The binder covered a mostly helical surface of EngB, a probable GTP-binding protein from Lactobacillus delbrueckii subsp. bulgaricus. Nonpolar and aromatic side chains lay there among charged ones, and the 78-residue minibinder met them mainly with its third helix.

Target sequence: MIINQSEFSVSAVKASQYPEGGLDEIALAGRSNVGKSSFINTLLQRKNLARTSSSPGKTQTLNFYRVDSDQADFYLVDVPGYGYAKVSKKQREEFGEMIQDYLETRAYLKGLILMIDGRHEPTVDDIAMYDYAQYLNLPILLVATKMDKIKKNAFNKTEAAFRKHLNLNKDNVTFLPFSSVTKLNVDQVKDWIQARLYEE

Starting binder: MEELLKKLPKDLQDAFDKFMDKQYKEYEEYKKEHGEKKKFGSFSQDDLWRFRAEHKDLFDKYLTEDELKEFMKEFFRL

All structures and effects on binding below came from computational prediction, so they are plausible estimates and were not measured. Each mutant was built on the current lead, initially the starting binder, and compared with it. Residues cited with numbers above 78 belong to the target, and the rest to the binder.

## Mutant 1: Q45S, E54K, E65P

Together, Q45S, E54K and E65P were predicted to weaken binding. In helix 3, S45 hydrogen-bonded to target Q100 in place of E104, and K54 only grazed V124, where the glutamate had rested. In helix 4, P65 gave up a salt bridge to target K170. No single mutation could be blamed.

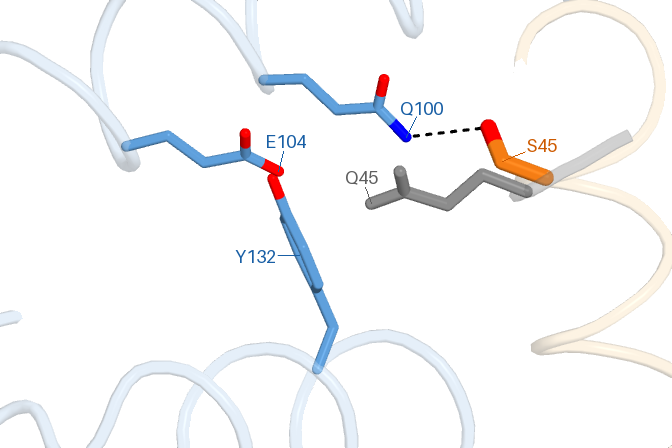
Q45S near target Q100, E104 and Y132, with the old side chain gray, the new one orange and target residues blue. These views use one predicted model apiece and draw its polar contacts as dashes; the text counts only contacts that most of the models share.

## Mutant 2: K38D

K38D left predicted binding about the same. This loop lysine had paired with target E97, whereas aspartate set like charges side by side. Binder K37 took over the salt bridge, which may have offset the loss.

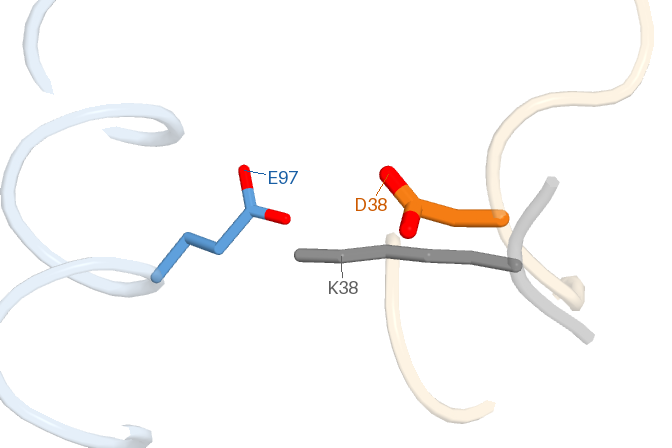
K38D beside target E97.

## Mutant 3: K56F

K56F was predicted to weaken binding greatly. The helix 3 lysine had laid its hydrocarbon stem against target I127 and L166 and paired its charged tip with D131. Phenylalanine cannot supply that charge, a possible cause, but the mutant could not be placed reliably on the target, so its contacts were unknown.

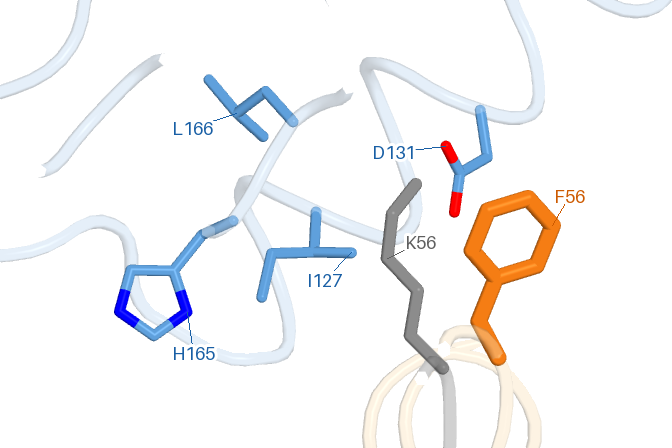
K56F with target I127, D131, H165 and L166.

## Mutant 4: Q45N

Shortening a side chain through Q45N weakened predicted binding. Asparagine stayed against target Q100 and hydrogen-bonded to it, but the bond to E104 disappeared, as did the one from binder D46 to Q100. The shorter reach may have suited this polar network less well.

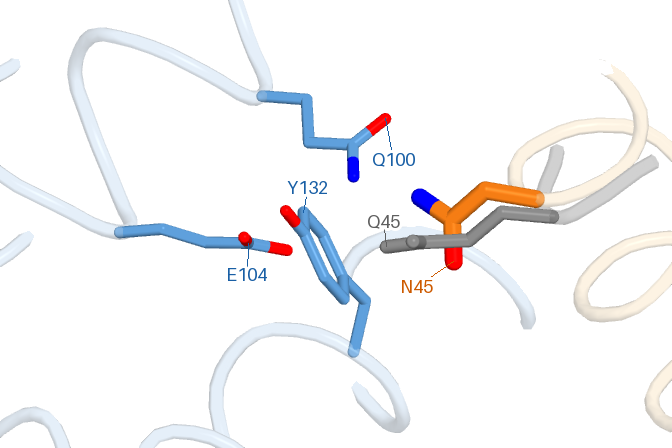
Q45N near target Q100, E104 and Y132.

## Mutant 5: R50Q

R50Q made little difference to predicted binding. In helix 3, the salt bridge to target D125 became a hydrogen bond, and glutamine also leaned against V124. A neutral polar partner apparently served D125 about as well as a charged one.

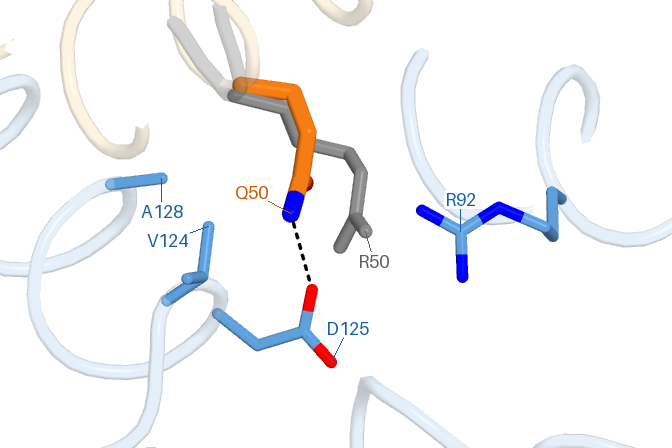
R50Q with target R92, V124, D125 and A128.

## Mutant 6: D46W

D46W was predicted to strengthen binding, and this mutant became the current lead. The helix 3 aspartate had hydrogen-bonded to target Q100, while tryptophan settled against A128 and M129. Covering these nonpolar side chains with a broad ring probably outweighed the lost bond. Nearby, binder W49 gained contact with target A128, and D47 paired with R92.

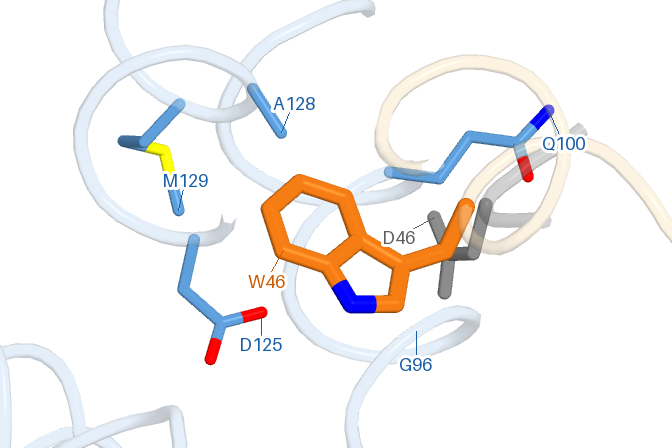
D46W among target G96, Q100, D125, A128 and M129.

## Mutant 7: Q45M

Q45M slightly strengthened predicted binding and joined D46W in the current lead. Methionine gave up hydrogen bonds to target Q100 and E104 but lay across G96, I99, Q100 and Y132, while binder W46 now reached I99 too. The neighbors seemed to form a more continuous nonpolar patch.

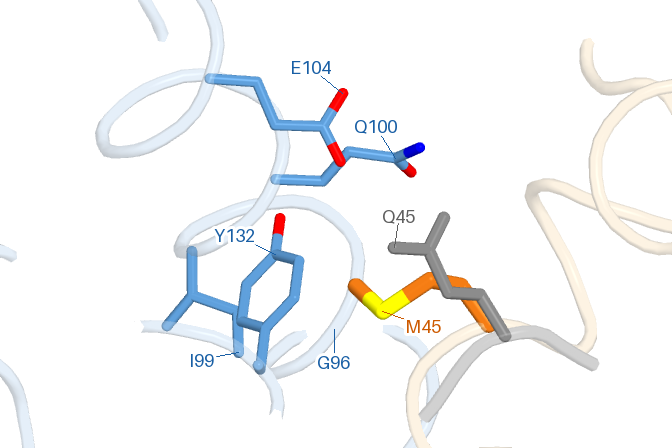
Q45M among target G96, I99, Q100, E104 and Y132.

## Mutant 8: K38Y, W49Y, R52S

Combining K38Y, W49Y and R52S was predicted to weaken binding sharply. Y38 exchanged salt bridges to target E93 and E97 for contact with Q100 and a hydrogen bond to D101. In helix 3, Y49 kept the tryptophan's neighbors, while S52 lost the salt bridge to target D131. Lost charge pairs and the altered ring could both have contributed.

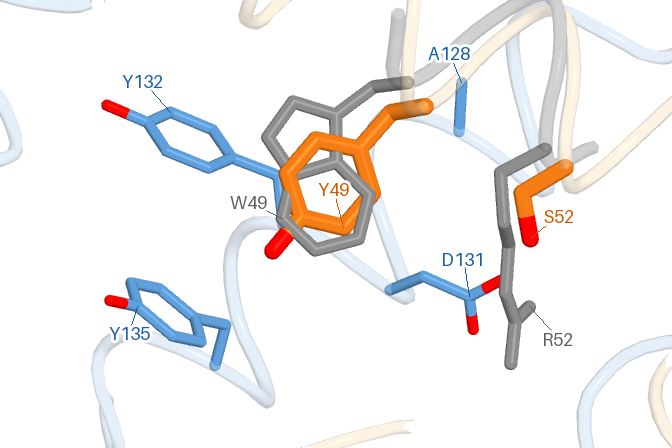
W49Y and R52S with target A128, D131, Y132 and Y135.

## Mutant 9: W46F

With W46F, predicted binding weakened. Tryptophan had touched target F95, I99, A128 and M129. Of these, phenylalanine kept only I99, shifting toward Y84, G96, Q100 and Y132. Being aromatic was evidently not enough, perhaps because the smaller ring could not fill the same space.

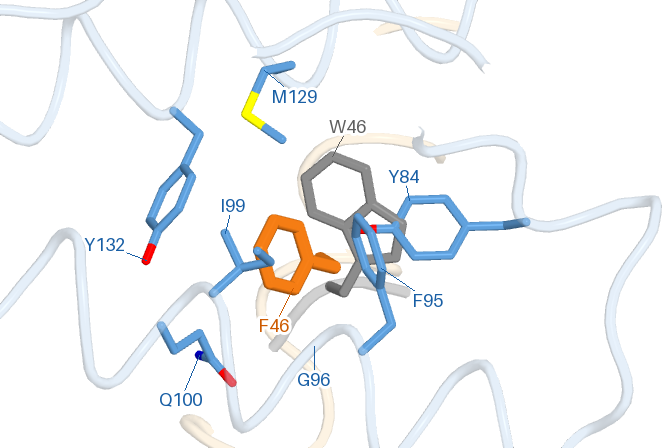
W46F among target Y84, F95, I99, M129 and Y132.

## Mutant 10: W49F

W49F was predicted to leave binding essentially unchanged. Phenylalanine met target A128, D131, Y132 and Y135, just as tryptophan had. At this position a smaller nonpolar ring appeared sufficient, though the current lead kept W49.

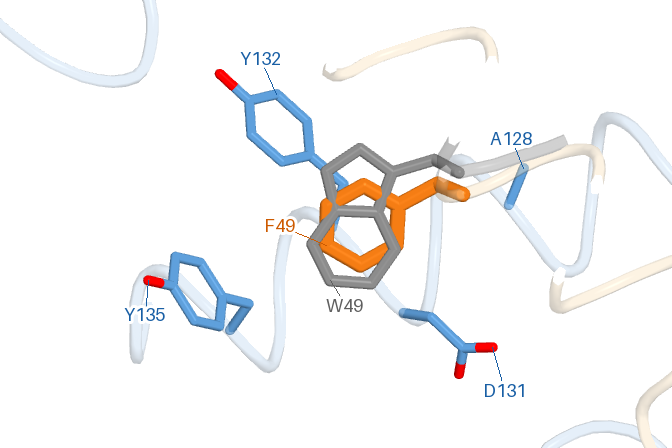
W49F against target A128, D131, Y132 and Y135.

## Mutant 11: R50K

Predicted binding held steady with R50K. Lysine preserved the salt bridge to target D125 and avoided arginine's close approach to the positive R92. Relieving that apparent repulsion brought no net benefit.

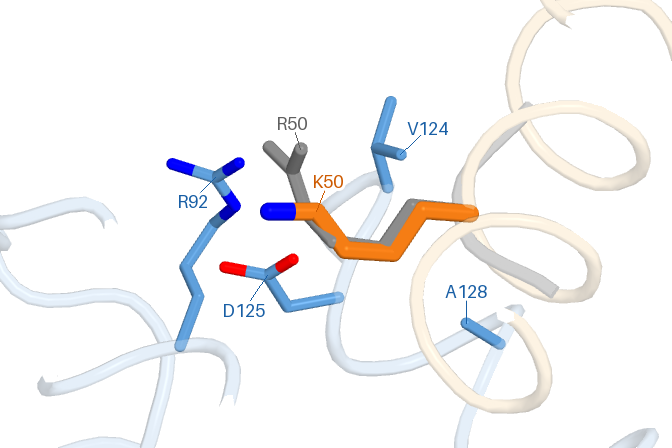
R50K with target R92, V124, D125 and A128.

## Mutant 12: M72Y

M72Y had no appreciable effect on predicted binding. Either side chain reached from helix 4 to target Y135, although binder K69 lost its own contact with Y135 in the mutant. An extra ring here seemed to add little.

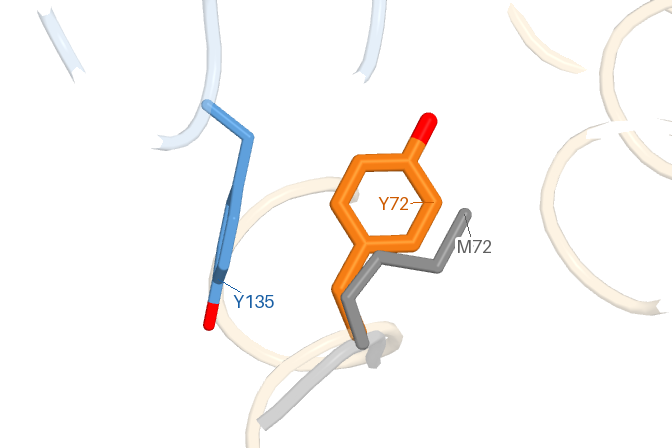
M72Y beside target Y135.

## Mutant 13: W46M

W46M was predicted to weaken binding. Methionine rested against target Y132 and lost the tryptophan's contacts with F95, I99, A128 and M129. Together with W46F, this suggested that the site favored tryptophan's size and shape beyond its nonpolar character.

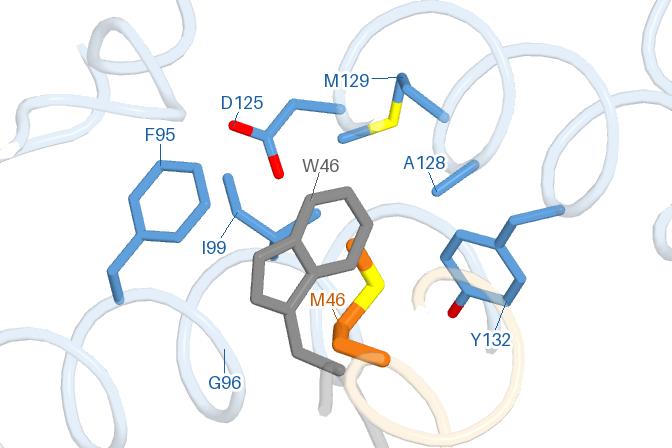
W46M among target F95, I99, A128, M129 and Y132.

## Mutant 14: W49Y

On its own, W49Y greatly weakened predicted binding. Tyrosine still touched target A128, D131, Y132 and Y135, and the shifts elsewhere resembled those with W49F, so the contacts did not explain the result. Since phenylalanine was tolerated, the added hydroxyl may have been poorly accommodated. This mutation could also account for much of the loss in mutant 8.

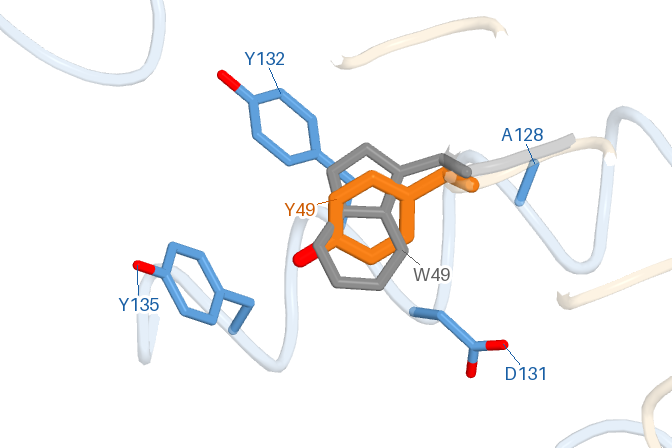
W49Y against target A128, D131, Y132 and Y135.

## Mutant 15: R50F

A slight weakening of binding was predicted for R50F. The ring lay against target Y84, V124 and D125, but the salt bridge to D125 was gone. Arginine, lysine and glutamine had each offered that carboxylate a polar partner, which the added nonpolar contact apparently did not quite replace.

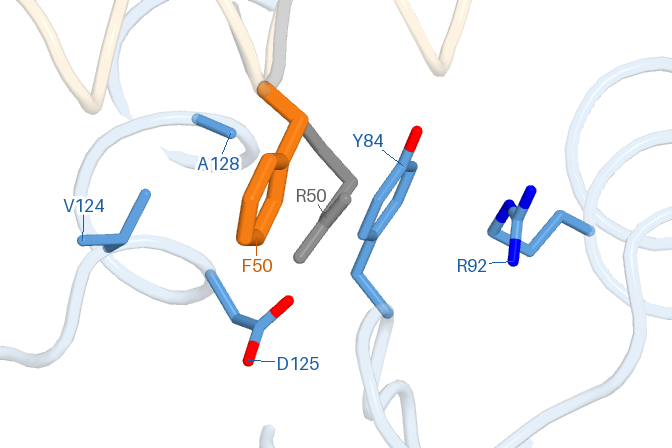
R50F with target Y84, R92, V124, D125 and A128.

## Mutant 16: R50F, E54M, K69D

R50F, E54M and K69D jointly weakened predicted binding. F50 again lost the salt bridge to target D125, M54 touched V124 as glutamate had, and D69 in helix 4 kept little of lysine's contact with Y135. The drop exceeded that of R50F alone, hinting at a cost from one or both added mutations.

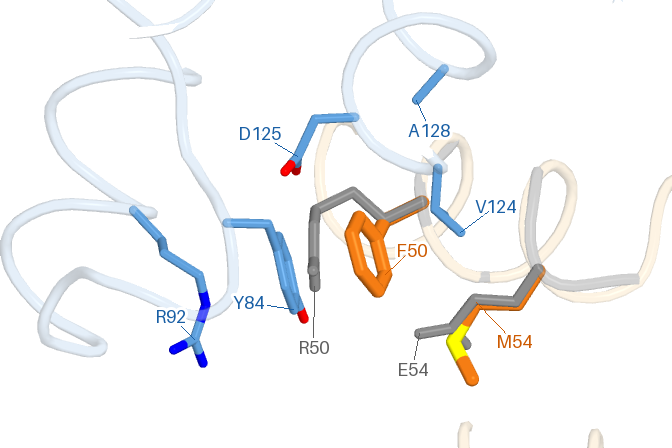
R50F and E54M with target Y84, R92, V124, D125 and A128.

## Mutant 17: E26L, K38R, M45S

The set of E26L, K38R and M45S left predicted binding roughly level. L26 in helix 2 stayed against target K89, R38 traded salt bridges for a hydrogen bond to Q100, and S45 only brushed Q100 and E104. New contacts from binder K37 to E97, S42 to Q100 and W46 to G96 may have compensated for the missing methionine.

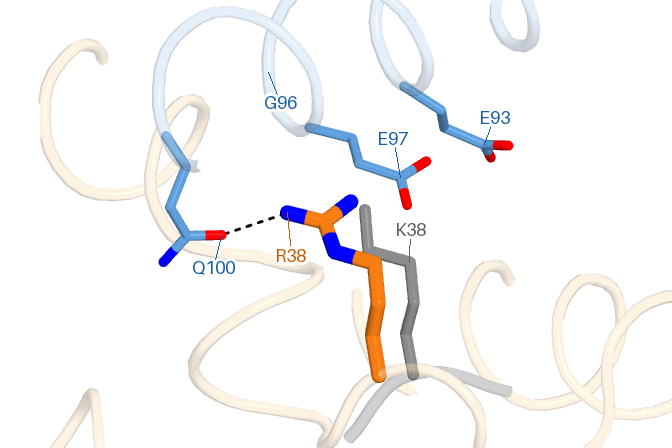
K38R near target E93, G96, E97 and Q100.

## Mutant 18: S44A, L48M, R77S

S44A, L48M and R77S were together predicted to strengthen binding slightly, and all were carried into the current lead. None of these positions made lasting contact with the target before or after, leaving the gain unexplained. Alanine might have steadied helix 3, but no mutation was tested separately.

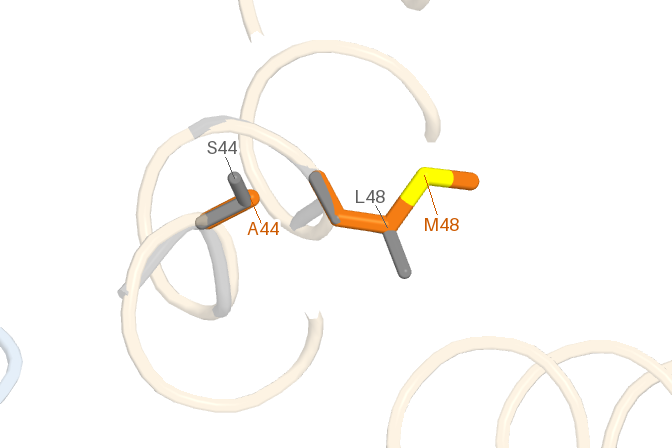
S44A and L48M, with no target residue close enough to be drawn.

## Mutant 19: M45S, W46S, E65K

M45S, W46S and E65K in combination were predicted to weaken binding severely. Both serines hydrogen-bonded to target Q100, abandoning the largely nonpolar surface around F95, I99, M129 and Y132. K65 placed a positive charge near target K170, formerly a salt-bridge partner. Losing W46 probably mattered, given the earlier single mutations there, but its share was not isolated.

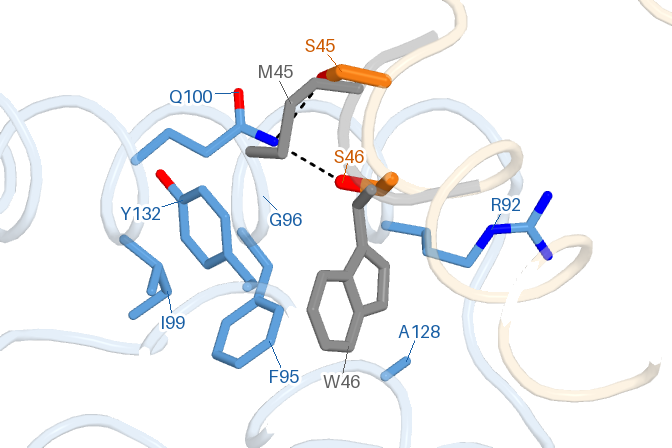
W46S and M45S among target F95, G96, I99, Q100, A128 and Y132.

## The resulting design

Mutant 18 was the best design overall, differing from the start by S44A, Q45M, D46W, L48M and R77S. It was predicted to bind far more strongly than the starting binder, and its interface was modelled with confidence.

Final binder: MEELLKKLPKDLQDAFDKFMDKQYKEYEEYKKEHGEKKKFGSFAMWDMWRFRAEHKDLFDKYLTEDELKEFMKEFFSL

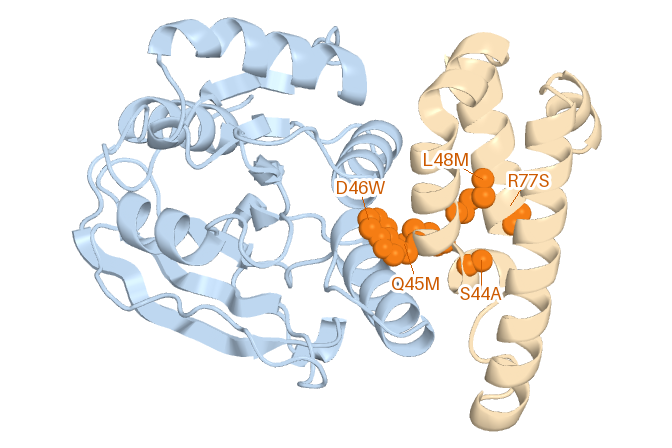
The whole final complex, with the target pale blue, the binder pale orange and side chains that differ from the start as orange spheres.

## What the target wanted from a binder

The predictions favored a nonpolar center on binder helix 3. Position 46 did best with tryptophan, which spanned target F95, I99, A128 and M129. Position 49 accepted tryptophan or phenylalanine against target Y132 and Y135. Methionine at 45 added a little, though it was dispensable in one combination.

Around that center, the predictions favored polar partners for the target's acids: lysine at 56 by D131, and arginine, lysine or glutamine at 50 by D125. Binder R52 and E65 paired with target D131 and K170, but were only ever changed alongside other residues, so their value was less certain. Positions 38 and 72 tolerated the single mutations tried.

The choices to avoid, by these predictions, were above all tyrosine at 49 and phenylalanine at 56, followed by smaller side chains at 46, asparagine at 45 and, mildly, phenylalanine at 50.